# Fitting a nanobody to phosphoribosylglycinamide formyltransferase 2

This site on phosphoribosylglycinamide formyltransferase 2 sets charged side chains beside nonpolar ones, across a helix, strands and loops. A binder must cover the greasy patches without stranding a charge. Nothing here is measured: the structures are computed, and every verdict on binding is inferred from them.

Target sequence: MLSIGTALRPHATRVMLLGSGELGKEVAIECQRLGIEVIAVDRYADAPAMQVAHRSYVINMLDAEALKELVERERPDFIVPEIEAIATSMLVALENDGQKVVPCARATQLHHEPRRHPSSGR

Starting nanobody: QVQLVESGGGLVQPGGSLRLSCAASRSLSSFGIVGWYRQAPGKERESVASHIVGLPPDYADSVKGRFTISRDNAKNTVYLQMNSLKPEDTAVYYCTTLDRRTGERSWGQGTQVTVSS

Predicted structure:
Amino acid sequence: MLSIGTALRPHATRVMLLGSGELGKEVAIECQRLGIEVIAVDRYADAPAMQVAHRSYVINMLDAEALKELVERERPDFIVPEIEAIATSMLVALENDGQKVVPCARATQLHHEPRRHPSSGR
Amino acid sequence: QVQLVESGGGLVQPGGSLRLSCAASRSLSSFGIVGWYRQAPGKERESVASHIVGLPPDYADSVKGRFTISRDNAKNTVYLQMNSLKPEDTAVYYCTTLDRRTGERSWGQGTQVTVSS
Repeated sequence: MLSIGTALRPHATRVMLLGSGELGKEVAIECQRLGIEVIAVDRYADAPAMQVAHRSYVINMLDAEALKELVERERPDFIVPEIEAIATSMLVALENDGQKVVPCARATQLHHEPRRHPSSGR
Repeated sequence: QVQLVESGGGLVQPGGSLRLSCAASRSLSSFGIVGWYRQAPGKERESVASHIVGLPPDYADSVKGRFTISRDNAKNTVYLQMNSLKPEDTAVYYCTTLDRRTGERSWGQGTQVTVSS
């Protein structure tokens, strides 16, 4: 359940961005307008969304163990994947255990990522 | 290249204690995550303890209250204090780190801990 409130409060809605590029930055800004706590994750420091998030972490998102650890420690209400280079099997396992995962670009911008559907042979 | 060298493993009786050390070839401040994993014969590798920068240490349920992860930044060393050891703690224990800027994971070669009566 999405809760409108103040970030960093115990009951704040938490969104974890997997991928913190320019699209992630836009999501983070909109989340903050709604009082949503934003956790930005990418494989390099100082990514665009990290500059506007409440917390950030640098991990290789293909590292399933690191991804699992962050998700279990932060316990976000929603995970929003921005990029394709994510430990998909781990993300599915987390989703099967009740973690909500929401597609970033498809839900908010139908044409924003040039490679949103990079595999024309999908 | 980060080198991680574990030491302190060995044979111990049930109820005993061991302290594992992991000496890193770089300052511990360069890691966003440090941790300990273990792998028992015939089982999958599992997380035992971890410390994410800015968060409290976390532990597997099977070791909570018995194991403590700590670090000495001056010595570039991560520790795992293991108390009240049980036969099911028998495993090879691995130190691991993630680079805080790239997320790149490094592993030690492991140290054997054997708990037997």

Numbering is sequential along each chain, not by an antibody scheme. Each mutant is built from and compared with the template, the best design so far. All replacements are in the binder.

## 1. Position 55

Here is what L to Q at position 55 is predicted to do: it sharply lowers affinity. In CDR2, L55 packs against target R73, whereas the mutant has no reliable pose. In this setting, a polar amide may substitute poorly for that nonpolar contact.

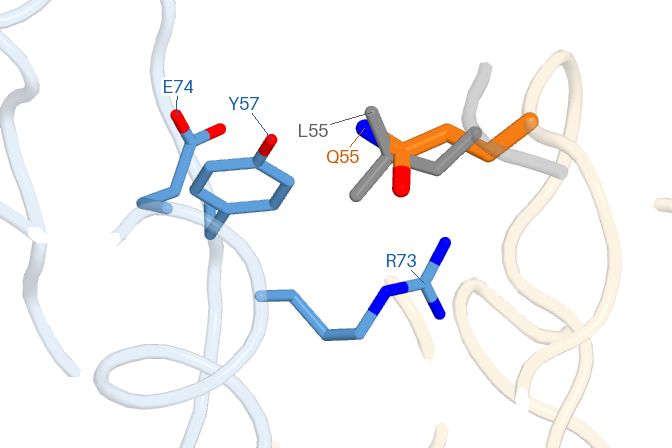
L to Q at position 55, overlaid on the template's pose near target Y57, R73 and E74, with the old side chain gray, the new orange and target residues blue. Here and below, any dashes link polar atoms that lie close in one sampled model; the text follows the consensus of the predictions, so the two can differ.

## 2. Positions 50, 98 and 100

The mutant with S to G at position 50, L to Y at 98 and R to W at 100 is, as modelled, seemingly a much weaker binder. S50 hydrogen-bonds to target E69, L98 rests on target I59, and R100 grazes target V58. Removing a hydroxyl and adding aromatic bulk leaves no dependable pose, and the effects cannot be separated.

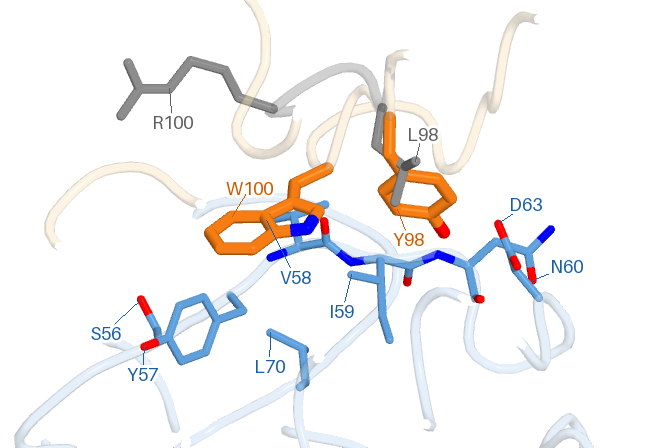
R to W at 100 and L to Y at 98, overlaid near target V58 and I59.

## 3. Positions 52, 58 and 105

I to M at position 52, D to W at 58 and R to W at 105: a far worse predicted binder. The template's I52 nestles against target Y57, E69, L70 and R73, its D58 touches R73, and its R105 pairs with target D63. Tryptophan cannot form that salt bridge, one possible reason the docking becomes uncertain.

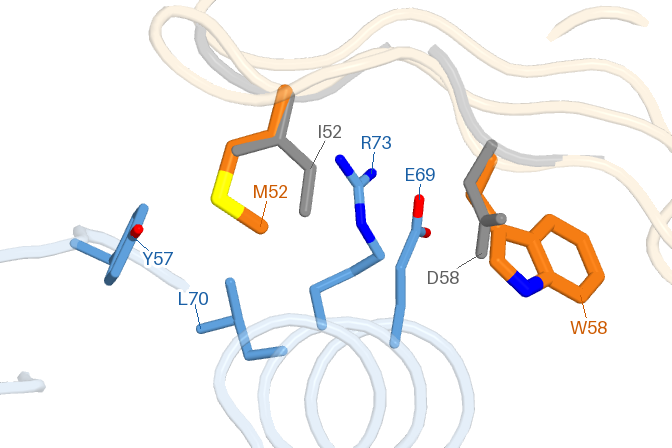
I to M at 52 and D to W at 58, overlaid near target Y57 and R73.

## 4. Positions 56, 101 and 105

With P to S at position 56, R to L at 101 and R to I at 105, the binder is expected to underperform the template badly. P56 makes a backbone hydrogen bond to target R73, while the arginines pair with target D46 and D63, respectively. No convincing pose emerges, perhaps because both positive charges disappear.

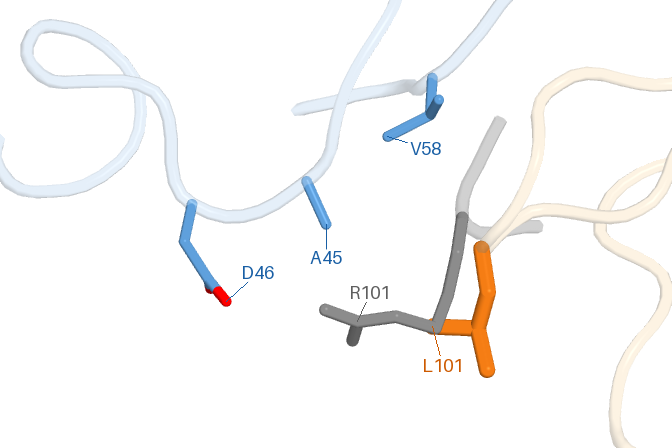
R to L at 101, overlaid near target A45 and D46.

## 5. Positions 55, 57 and 99

Relative to the template, L to G at position 55, P to R at 57 and D to N at 99 seem to strongly disfavor the modelled complex. Glycine removes the side chain lying on target R73, while P57 and D99 only brush the target. The mutant's placement is unresolved, but lost packing or a new charge near R73 could contribute.

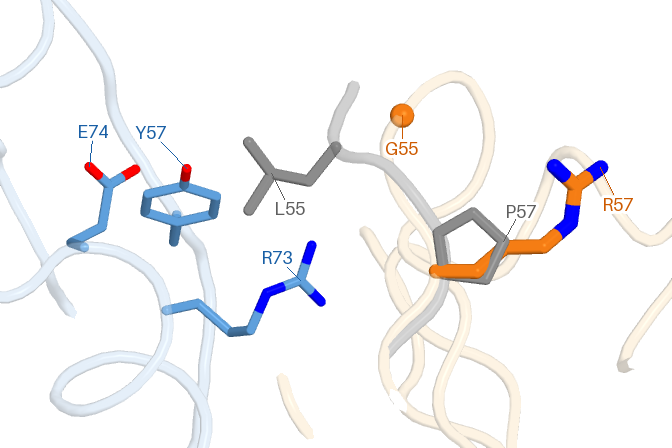
L to G at 55 and P to R at 57, overlaid near target R73 and E74.

## 6. Positions 50, 100 and 101

Replacing S with I at position 50, R with L at 100 and R with Q at 101 greatly lowers predicted affinity. The binder gives up the hydroxyl that bonds to target E69 and the charge that pairs with target D46. Either might explain why it finds no clear pose.

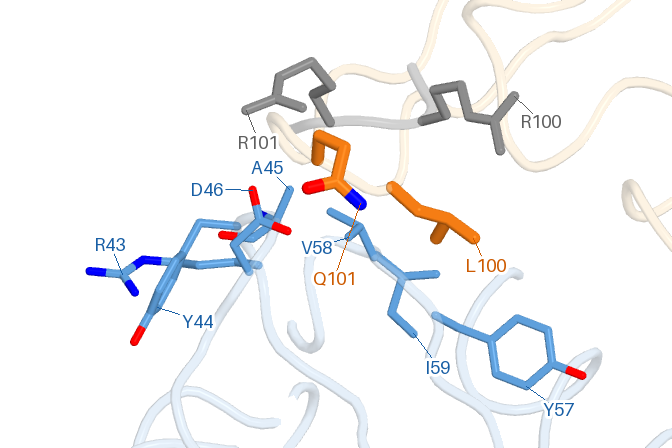
R to Q at 101 and R to L at 100, overlaid near target D46 and V58.

## 7. Position 50

The mutant with S to E at position 50 is seemingly a much weaker binder in the model. No trustworthy pose remains. Like glycine and isoleucine, glutamate lacks serine's hydroxyl for bonding to target E69, and it probably repels that carboxylate too.

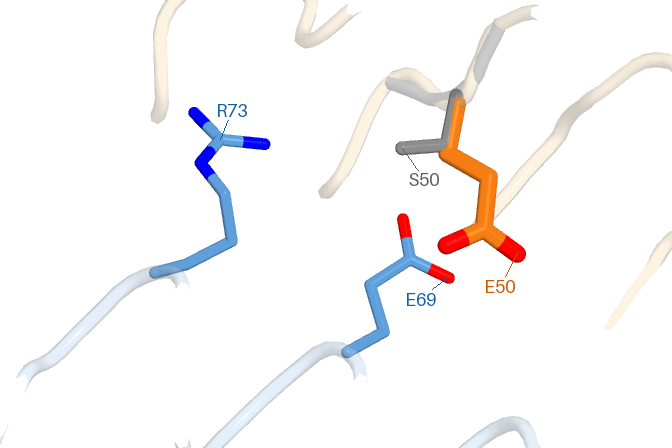
S to E at 50, overlaid near target E69 and R73.

## 8. Positions 56, 102 and 103

P to E at position 56, T to I at 102 and G to W at 103: a worse predicted binder. T102 and G103, in CDR3, skim target V58 and N60. Larger residues may crowd that surface, and losing proline may loosen CDR2, but the pose is too uncertain to say.

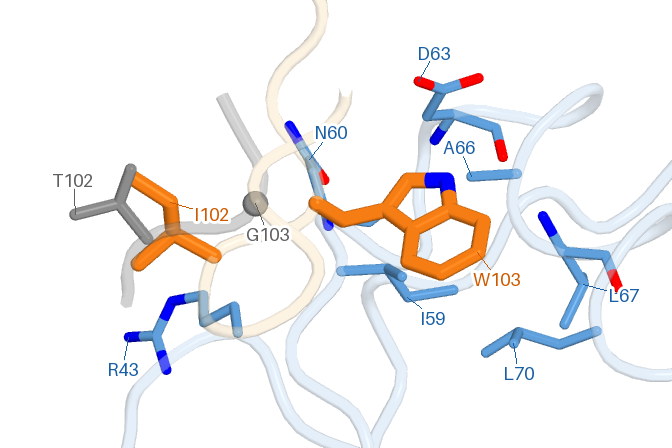
G to W at 103 and T to I at 102, overlaid near target I59 and N60.

## 9. Positions 56, 99 and 103

As long as it carries P to Q at position 56, D to M at 99 and G to L at 103, the binder is predicted to trail the template by far. It again loses proline's rigidity and gains bulk near target V58 and I59. Without a settled pose, no single replacement can be blamed.

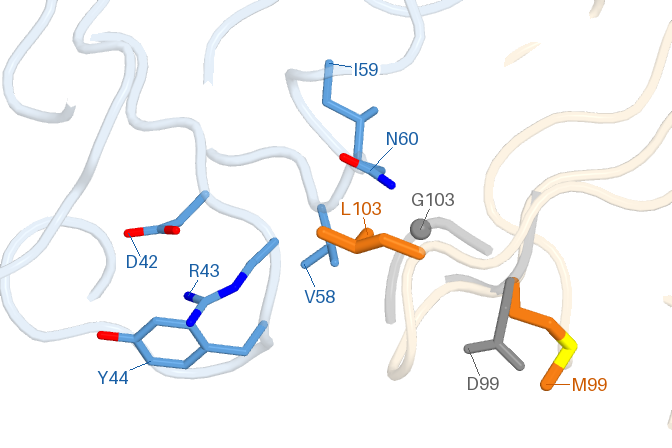
G to L at 103 and D to M at 99, overlaid near target V58 and I59.

## 10. Positions 98, 102 and 105

L to I at position 98, T to S at 102 and R to Y at 105 seem to heavily disfavor the computed complex. The first two are conservative, though isoleucine may fit differently against target I59. The third removes the charge facing target D63, a plausible but unisolated reason for the ill-defined pose.

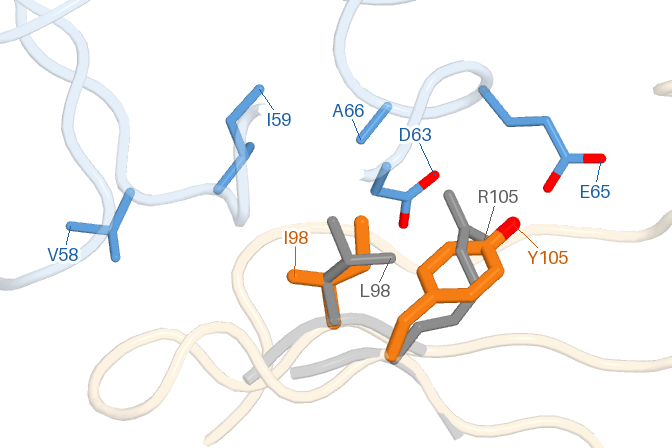
R to Y at 105 and L to I at 98, overlaid near target I59 and D63.

## 11. Position 101

Here is what R to Y at position 101 does in the prediction: it steeply lowers affinity. R101 lies against target A45, bonds to it backbone to backbone, and forms a salt bridge with target D46. The mutant docks unreliably, suggesting that this pose needs a charge that tyrosine, leucine and glutamine all lack.

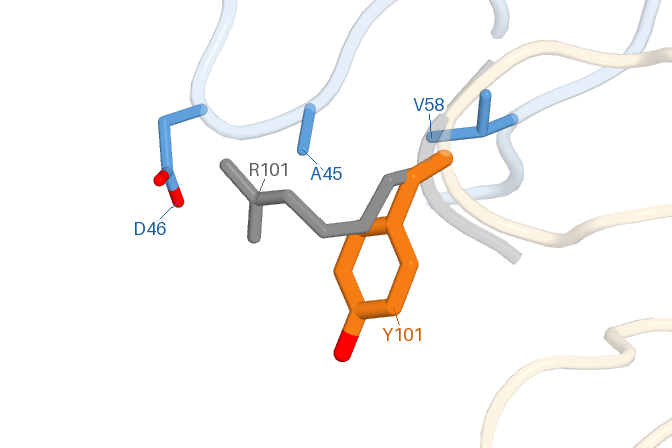
R to Y at 101, near target A45, D46 and V58.

## 12. Positions 32, 52 and 58

The mutant with G to Q at position 32, I to V at 52 and D to Y at 58, modelled with the target, is seemingly a stronger binder. It becomes the template.

In CDR1, G32 has no steady contact, but Q32 lies on target Y57 and hydrogen-bonds to the backbone of target V58. The smaller V52 keeps target Y57 and R73 while releasing E69 and L70. Y58 meets R73 as aspartate does, now with a ring suited to arginine's flat end. The credit cannot be divided here.

Elsewhere, binder S47 and S50 gain hydrogen bonds to target R73, and L55 reaches target E74. Binder P56 and R101 lose their backbone bonds, and L98 leaves target I59.

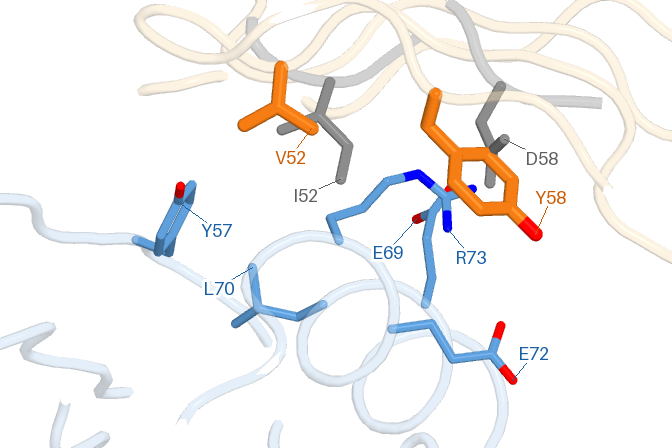
I to V at 52 and D to Y at 58, near target Y57 and R73.

## 13. Position 103

G to A at position 103: a far worse predicted binder. Glycine only grazes target V58 and I59, whereas alanine presses on them. The pose shifts and binder Q32 loses its bond to the V58 backbone. Even a methyl group apparently takes too much room, consistent with the tryptophan and leucine mutants.

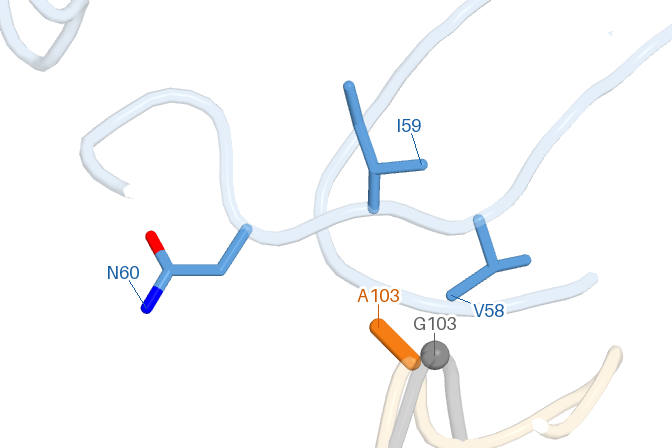
G to A at 103, near target V58, I59 and N60.

## 14. Position 52

With V to I at position 52, the binder is expected to underperform the template. Both residues touch target Y57 and R73, so the contacts do not explain the drop. The reversal does suggest that valine contributes to the template's advantage.

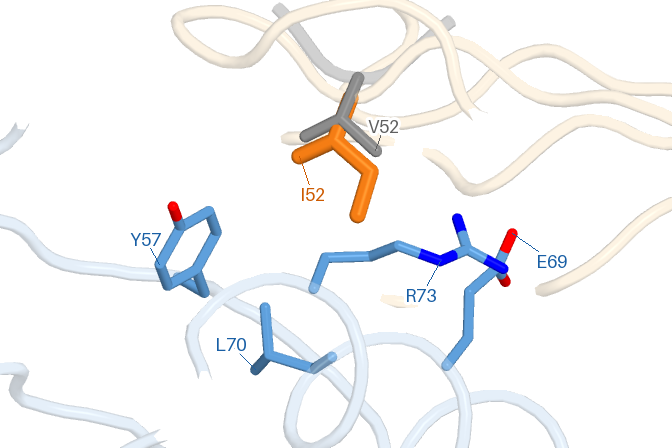
V to I at 52, near target Y57 and R73.

## 15. Position 55

Relative to the template, L to F at position 55 seems to strongly disfavor the modelled complex. L55 now sits against target R73 and E74. Phenylalanine yields no credible pose, possibly because its rigid ring fits poorly there.

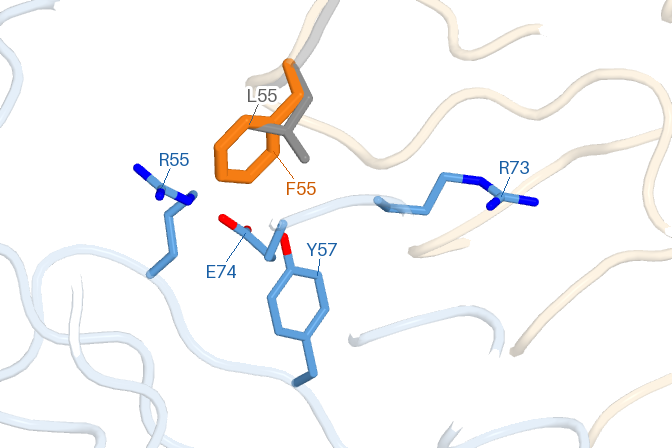
L to F at 55, overlaid near target R73 and E74.

## 16. Position 55

Here is what L to Q at position 55 does to this template: it raises predicted affinity, and is carried forward. Q55 leaves target R73 and E74 to lie against target R55. Binder Q32 adds packing on target V58, I33 on target Y57, and framework R45 on target E65. Meanwhile, binder S47 loses its bond to R73 and V52 leaves Y57.

The same replacement fares badly in mutant 1. The replacements inherited since then probably let a flexible, polar side chain find a different partner.

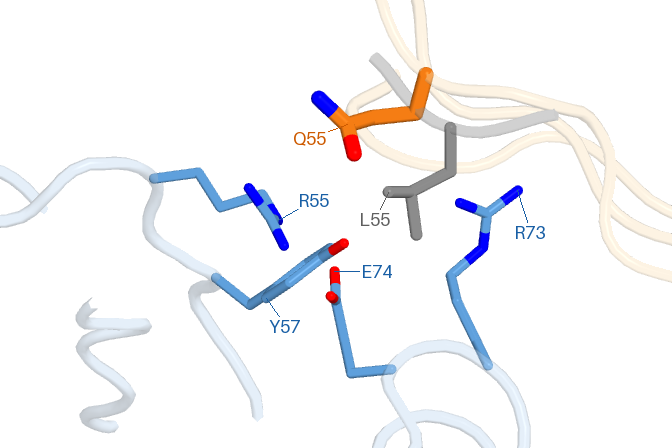
L to Q at 55, near target R55, Y57, R73 and E74.

## 17. Position 105

The mutant with R to Y at position 105 is seemingly a much weaker binder when modelled. In this template R105 forms a salt bridge with target E69. Tyrosine gives no secure pose, which points to the lost charge, as every replacement tried here is neutral.

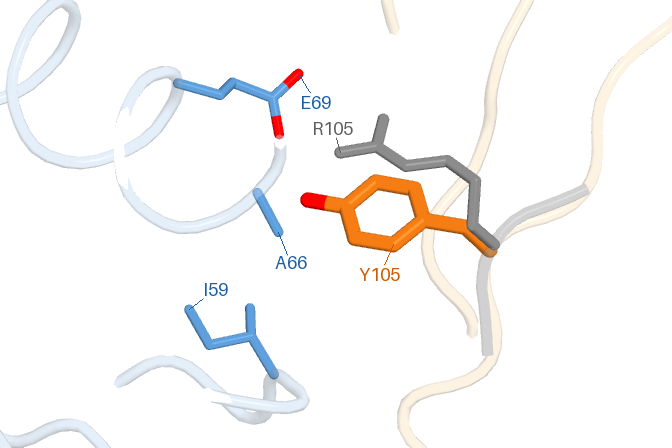
R to Y at 105, overlaid near target I59, A66 and E69.

## 18. Positions 30, 53 and 103

S to D at position 30, V to D at 53 and G to A at 103: a far worse predicted binder. S30 and V53 have no steady target contacts, and G103 just brushes target V58. The pose is indeterminate. The alanine is suspect after mutant 13, though the added acids may also matter.

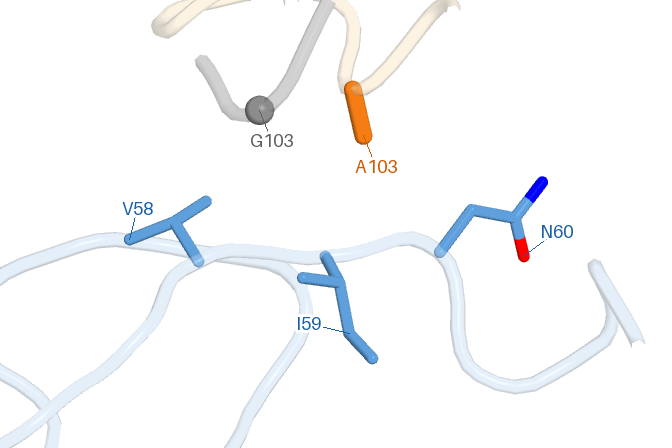
G to A at 103, overlaid near target V58, I59 and N60.

## What the target asks of a binder

The best design is mutant 16, carrying Q32, V52, Q55 and Y58. It is predicted to bind far better than the start, with a moderately confident interface.

Final nanobody: QVQLVESGGGLVQPGGSLRLSCAASRSLSSFQIVGWYRQAPGKERESVASHVVGQPPYYADSVKGRFTISRDNAKNTVYLQMNSLKPEDTAVYYCTTLDRRTGERSWGQGTQVTVSS

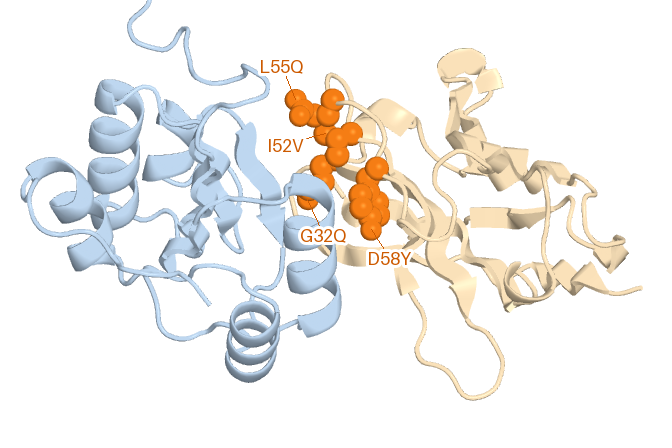
The final complex, with the target pale blue, the binder pale orange and side chains that differ from the start as orange spheres.

Along the target's helix, the predictions favor positive partners for its acids: binder R45 for E65 and R105 for E69, with binder Y37 touching both and hydrogen-bonding to E69. Target R73 takes hydrogen bonds from the small, polar S50 and packing from the compact V52 and aromatic Y58, which also covers target E72.

Along the strand, they favor binder Q32 bonding to the backbone of target V58, the nonpolar I33 on target Y57, and Q55 against target R55, the last only alongside the other retained replacements.

They disfavor an acid at binder position 50, isoleucine in place of V52, phenylalanine at 55, anything larger than glycine at 103, and loss of the charge at 105. R101 appears important in the starting pose but is not among the final design's main contacts.